# Designing a minibinder for the PknB PASTA domain

A lone tyrosine offers the only aromatic ring in this binding site, on a PASTA domain of the serine/threonine-protein kinase PknB from Mycobacterium tuberculosis. It sits on a helix with two valines and an asparagine, near a strand and a loop that carry charged side chains.

The target sequence: GPATKDIPDVAGQTVDVAQKNLNVYGFTKFSQASVDSPRPAGEVTGTNPPAGTTVPVDSVIELQVSK

The starting binder, 94 residues long: DDVDVLLRLLDLLIDALWARAAAGGGEDPEADQSLRDAVASLRSRVRQLKKHPESREDRRFVRAALREALESARGDPEARRILEAFRREAFRDD

This is the structural model for those sequences.
């Protein structure tokens, strides 16, 4: 099966930077969701599955983006 | 412990870059943005290395991000000073 990796913490990055960092670890499939958050609009607040979760690198990683 | 020092160095640099942006930016806004992006990437990779302290792959990822940050900081002596302190702490035998 595909390799597994734990998801790195990309909170505080813009979407473009977060995706490039996730690509370094082998993650290539992404979706986005807008969430309410105290972070500035446009910043990633977290991911689903959350950072630290071990998943196959072909998993879809949802980037949660502050409204 | 050593990783906590690295993260504190990066936070110092991040704070300095945001202070510059708040004051109207520096002489080279594109270089400043590239540096902020590179430092954010470096910070994320350091946090990942903290979880996997024996990972040679994660150490290589940190080294690559540091090189990009140093390149982005070519005209920024204060940023370079912090990044060189980071390099000394992270890669003592280099």
């Amino acid at each position: 099966g595909p390799a597994t990796k734990d998801i790195p913490d990309v909170a505080g990055q813009t979407v473009d930077v977060a995706q490039k960092n996730l690509n370094v670890y082998g993650f290539t499939k992404f979706s986005q969701a807008s969430v309410d958050s105290p972070r500035p609009a446009g910043e990633v607040t977290g991911t689903n599955p959350p950072a630290g979760t071990t998943v196959p690198v072909d998993s879809v990683i949802e980037l949660q983006v502050s409204k | 412990d050593d990783v906590d020092v690295l993260l504190r160095l990066l936070d110092l640099l991040i704070d300095a870059l945001w202070a510059r942006a708040a004051a109207g930016g520096g002489e080279d806004p594109e270089a400043d943005q590239s540096l902020r992006d590179a430092v954010a990437s470096l910070r994320s990779r350091v946090r990942q290395l903290k979880k996997h302290p024996e990972s040679r792959e994660d150490r290589r990822f940190v080294r690559a991000a540091l090189r990009e940050a140093l390149e982005s900081a070519r005209g920024d002596p204060e940023a370079r000073r912090i990044l060189e302190a980071f390099r000394r702490e992270a890669f003592r035998d280099d």

No experiment stands behind the structures and outcomes here; all are model predictions.

Every edit is to the binder, and target residues are marked as such. Along binder helix 2, D37 rests against target V17, S41 and R45 hydrogen-bond to target N21, and R45 also lies against target V24 and Y25. S44 hydrogen-bonds to the backbone of target D9, whose side chain forms a salt bridge with R47. Q48 and the loop residue H52 both hydrogen-bond to target D6. From helix 3, E57 pairs with target K5, and F61 covers target V24 and Y25.

## Mutant 1: I14A/R67E

What is the expected binding outcome of I14A/R67E, in helices 1 and 3?

Result: Probably much improved binding over the starting design.

Neither position touches the target steadily, before or after, so contacts do not explain the gain. Trimming a hydrophobic side chain or reversing a charge might affect how the helices settle, but neither edit can take the credit alone. Both carry forward in the best design so far.

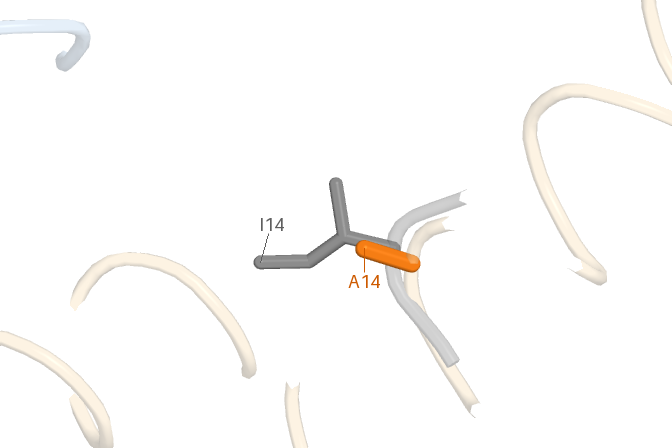
The I14A edit, with the old side chain gray and the new one orange; target residues, blue in close-ups, are too distant to appear here. Throughout, dashed lines are the polar contacts of just the one model drawn; the text counts only contacts that most of the models share.

## Mutant 2: Q48H/E71A

Good or bad for binding: Q48H/E71A, in helices 2 and 3?

Result: Predicted to be good, though only slightly. Both edits are kept.

Q48 hydrogen-bonds to target D6 and lies against target P8 and Y25. H48 keeps that packing, bonds to the backbone of target D6 and also nestles against that residue. A flat, polar ring may suit this partly hydrophobic spot. Position 71 has no lasting target contact in either form, though its edit may still contribute.

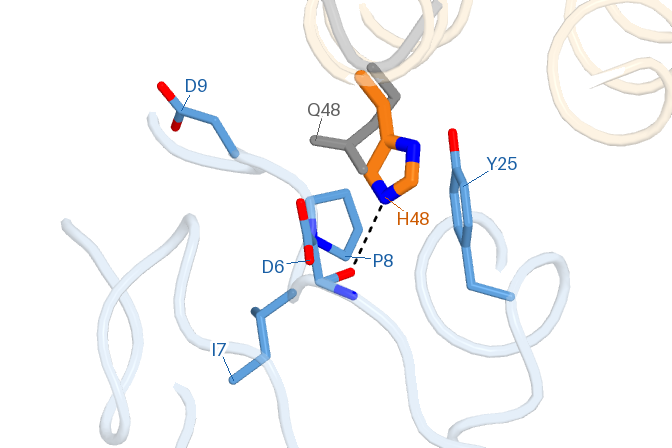
The Q48H edit with target D6, I7, P8, D9 and Y25.

## Mutant 3: S41W/F61E

Does S41W/F61E retain, exceed or fall short of the binding of the best design so far?

Result: It is predicted to fall far short.

The model cannot place this binder reliably, so its new contacts are unknown. Tryptophan puts bulk where a small serine bonds to target N21, and glutamate puts charge where phenylalanine covers target V24 and Y25. Either could be costly, and neither is kept.

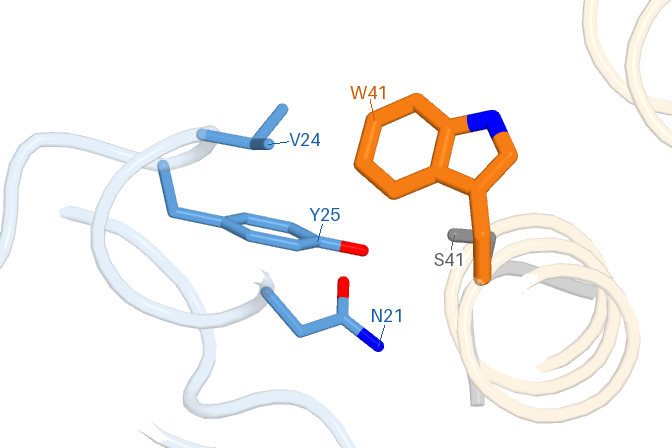
The S41W edit with target N21, V24 and Y25, the old binder overlaid on the new pose.

## Mutant 4: S44Y

What should we expect for binding from S44Y, in helix 2?

Result: Probably greatly diminished binding.

S44 hydrogen-bonds to the backbone of target D9, and with tyrosine there, no dependable complex emerges. Both side chains carry a hydroxyl, but tyrosine holds it much farther out, beyond a rigid ring. The likely lesson is that the helix passes too close to the target loop for anything so large.

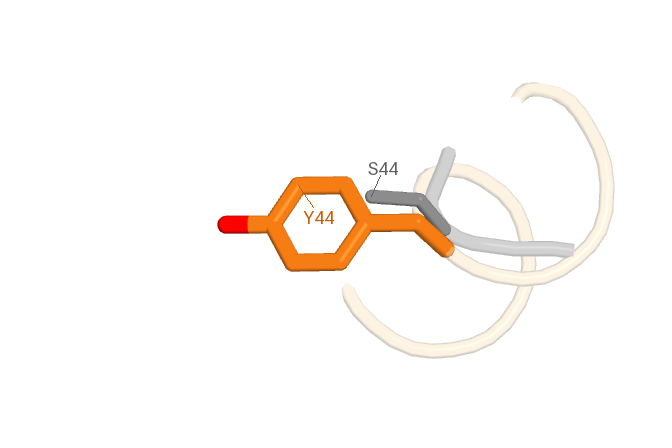
The S44Y edit, the old binder overlaid on the new pose, with no target residue near enough to draw.

## Mutant 5: S41N/H52R

Is S41N/H52R, in helix 2 and the following loop, good or bad for binding?

Result: Very bad, by prediction.

The edits replace hydrogen-bond partners of target N21 and D6, and the binder's placement becomes uncertain. Asparagine and arginine can form hydrogen bonds too, but each reaches farther than the residue it replaces, so geometry may be the trouble at either position.

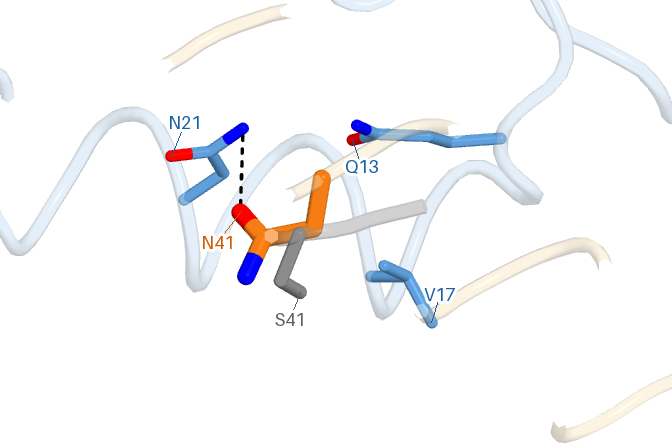
The S41N edit with target Q13, V17 and N21.

## Mutant 6: A40F

What is the expected binding outcome of A40F, in helix 2?

Result: Probably much weaker binding.

In the best design so far, A40 makes a backbone hydrogen bond to target Q13. F40 loses it and only grazes target A11, G12 and Q13. A salt bridge appears between binder E68 and target K20, yet does not rescue the design. Perhaps the ring finds no pocket and shifts the binder instead.

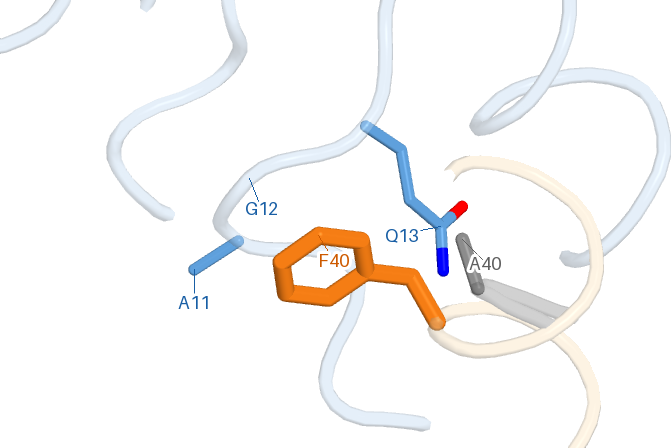
The A40F edit with target A11, G12 and Q13.

## Mutant 7: R45M/H52Y

Good or bad for binding: R45M/H52Y?

Result: Predicted to be very bad.

R45 bonds to target N21 while leaning on target V24, and H52 both bonds to and rests against target D6. The mutant has no trustworthy bound arrangement. Methionine offers a greasy stem without arginine's hydrogen-bond donors, which might explain the loss, but so might the larger ring at 52.

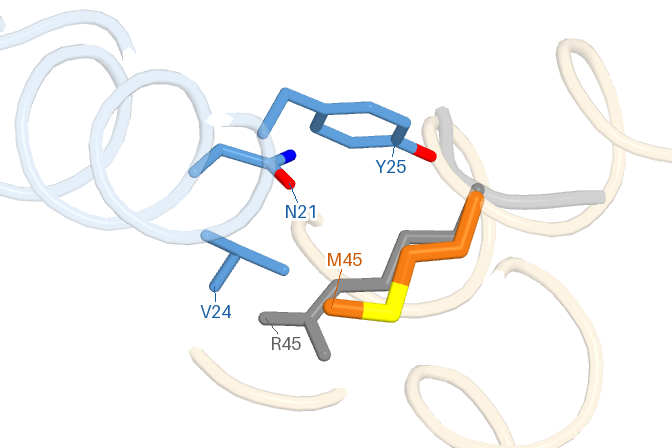
The R45M edit with target N21, V24 and Y25.

## Mutant 8: R45T/K51H

Does R45T/K51H, both in helix 2, match, exceed or fall short of the best design so far?

Result: Its computed binding falls far short.

K51 only brushes target D6 and G52, whereas R45 engages target N21 and V24. Threonine's short reach is therefore the natural suspect. Still, the edits come together, and the modelled complex is too uncertain to separate them.

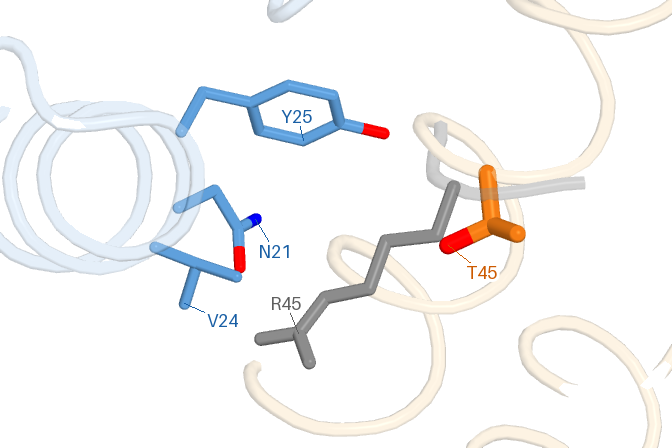
The R45T edit with target N21, V24 and Y25.

## Mutant 9: A40Q/S44N

How is binding expected to respond to A40Q/S44N?

Result: It probably drops sharply.

A40 and S44 sit one helical turn apart and hydrogen-bond to the target loop, at Q13 and D9 respectively. With both enlarged, the model finds no convincing fit. Bonds involving backbone demand a close approach, which longer side chains may prevent even when they are polar.

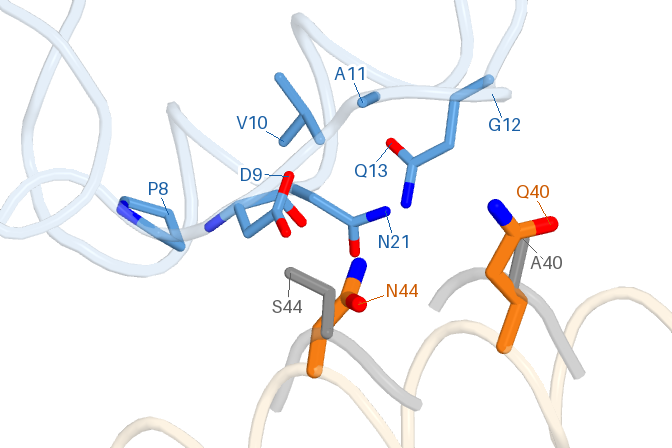
The A40Q/S44N edits with the target loop from P8 to Q13 and target N21.

## Mutant 10: S41N/S44N

Is S41N/S44N good or bad for binding?

Result: Bad, and by a wide predicted margin.

The serines that bond to target N21 and the backbone of target D9 both grow, and the docking becomes unreliable. Each edit has appeared with another partner and fared similarly, but neither is tested alone. The pattern suggests that this face of helix 2 has little spare room.

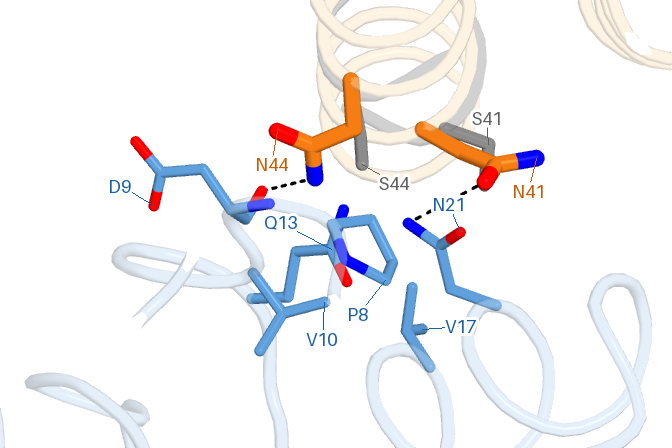
The S41N/S44N edits with target P8, D9, V10, Q13, V17 and N21.

## Mutant 11: D58Y

Does D58Y, in helix 3, retain, exceed or fall short of the binding of the best design so far?

Result: It is predicted to exceed it, and the edit carries forward.

D58 hardly reaches target Y25, while Y58 packs against it, joining H48 and F61 around that ring. An aromatic face plausibly makes a better neighbour there than a short, charged carboxylate. The gain comes despite the loss of the salt bridge between binder R47 and target D9.

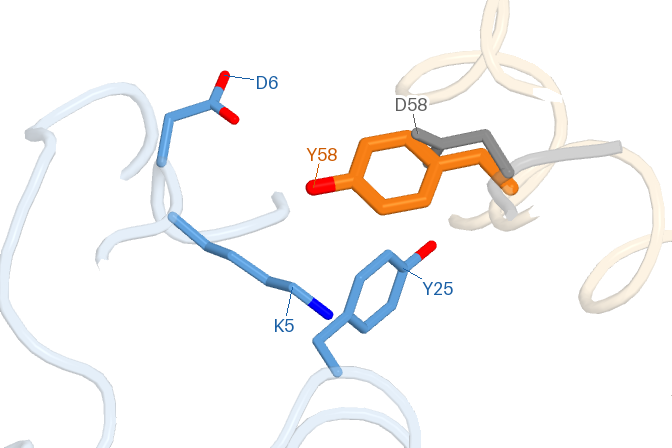
The D58Y edit with target K5, D6 and Y25.

## Mutant 12: Y58V/F61I

What is the expected binding outcome of Y58V/F61I?

Result: Probably greatly diminished binding.

Both original rings contact target Y25, and F61 also meets target V24. Their replacements remain hydrophobic, yet the binder no longer has a well-defined position. Greasiness alone seems insufficient: short, branched side chains may lack the reach and flat surface needed at one or both positions.

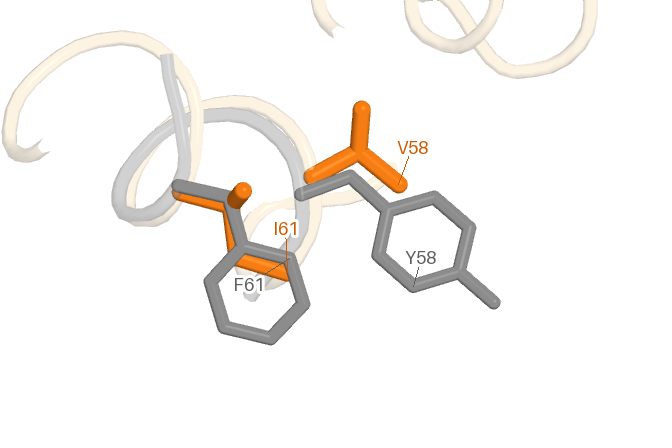
The Y58V/F61I edits, the old binder overlaid on the new pose, with no target residue within drawing range.

## Mutant 13: H48R/F61R

Good or bad for binding: H48R/F61R?

Result: Very bad, according to the model.

H48 now bonds to both the backbone and side chain of target D6 and lies against target P8 and Y25, while F61 covers target V24 and Y25. No credible complex is found with the arginines. Two long, charged side chains are presumably hard to accommodate where compact rings fit.

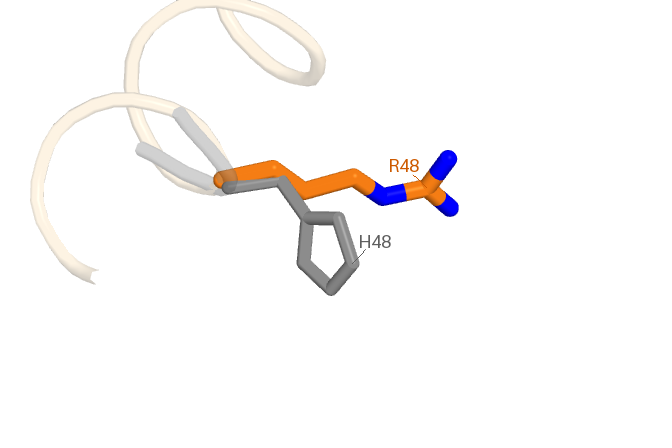
The H48R edit, the old binder overlaid on the new pose, with no target residue close enough to show.

## Mutant 14: Y58W

Does Y58W match, exceed or fall short of the best design so far?

Result: Its predicted binding falls far short.

Tyrosine at 58 sits against target Y25, but with tryptophan the model is unsure where the binder belongs. Since this edit comes alone, it suggests that being aromatic is not enough. The wider double ring may not fit, or tyrosine's hydroxyl may matter in a way the contacts do not reveal.

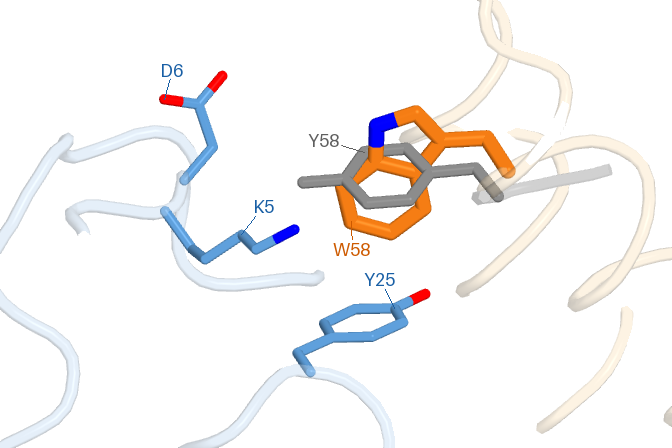
The Y58W edit with target K5, D6 and Y25.

## Mutant 15: H48Q/Y58D

What should we expect for binding from H48Q/Y58D, which restores two starting residues?

Result: Probably diminished binding.

Q48 keeps the hydrogen bonds to target D6 and the contact with target P8 and Y25, but stops packing against target D6. D58 merely skims target K5 and Y25. Elsewhere, A40 gains contact with target Q13, R45 meets target Y25, and R47 recovers its salt bridge to target D9. These additions apparently do not make up for the packing of the two rings.

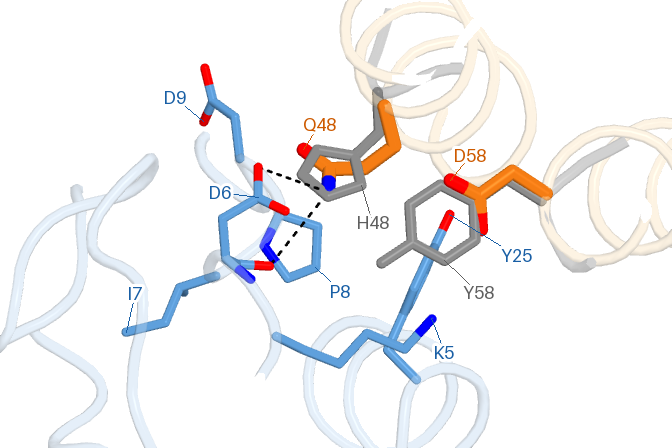
The H48Q/Y58D edits with target K5, D6, I7, P8, D9 and Y25.

## Mutant 16: Y58E/F61R

Is Y58E/F61R good or bad for binding?

Result: Expected to be very bad.

Charged side chains replace both helix 3 rings that meet target Y25, leaving no reliable structure to inspect. Glutamate and arginine favor water, so they probably make a poor cover for target V24 and Y25.

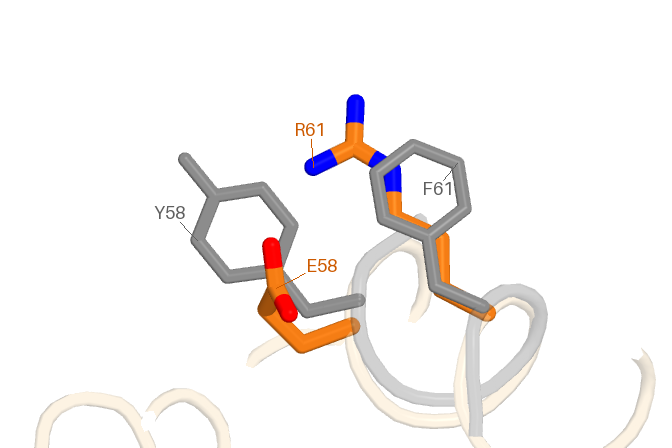
The Y58E/F61R edits, the old binder overlaid on the new pose, with no target residue near enough to appear.

## Mutant 17: Y58Q/F61I

Does Y58Q/F61I retain, exceed or fall short of the binding of the best design so far?

Result: It is computed to fall far short.

The same two rings are removed, this time without adding charge, and the binder's placement is again in doubt. Lost packing around target V24 and Y25 is a reasonable explanation, though the share due to each edit is unknown.

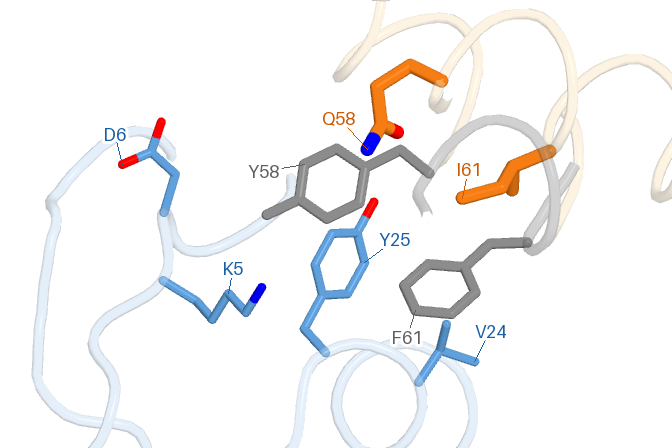
The Y58Q/F61I edits with target K5, D6, V24 and Y25.

## What does this target want from a binder?

The best design overall is mutant 11. It carries I14A/Q48H/D58Y/R67E/E71A and is predicted to bind far better than the start, with a confidently modelled interface.

Its sequence: DDVDVLLRLLDLLADALWARAAAGGGEDPEADQSLRDAVASLRSRVRHLKKHPESREYRRFVRAALEEALASARGDPEARRILEAFRREAFRDD

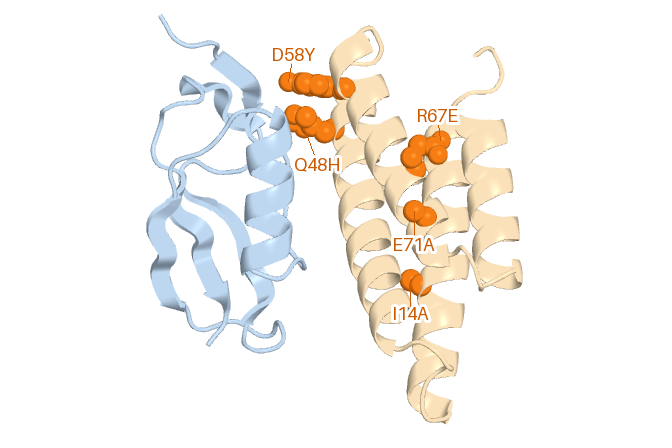
The whole final complex, with the target pale blue, the binder pale orange and side chains that differ from the start as orange spheres.

The predictions favor rings around target Y25: histidine at binder position 48, tyrosine at 58 and phenylalanine at 61. The evidence is cleanest at 58, where single edits put tyrosine ahead of both aspartate and tryptophan.

Along helix 2, they favor small residues, with A40, S41 and S44 hydrogen-bonding to target Q13, N21 and D9, and the long R45 reaching target N21 and V24. H52 holds target D6. D37 against target V17 and E57 paired with target K5 complete the interface, though neither is varied. The large gain from I14A/R67E suggests that positions without steady target contact deserve attention too.

The predictions argue against enlarging positions 40, 41 and 44, replacing R45 or H52, and trading the helix 3 rings for charged or smaller side chains, although much of this rests on paired edits. They also warn against trusting an extra salt bridge, since close fit appears to matter more on this surface.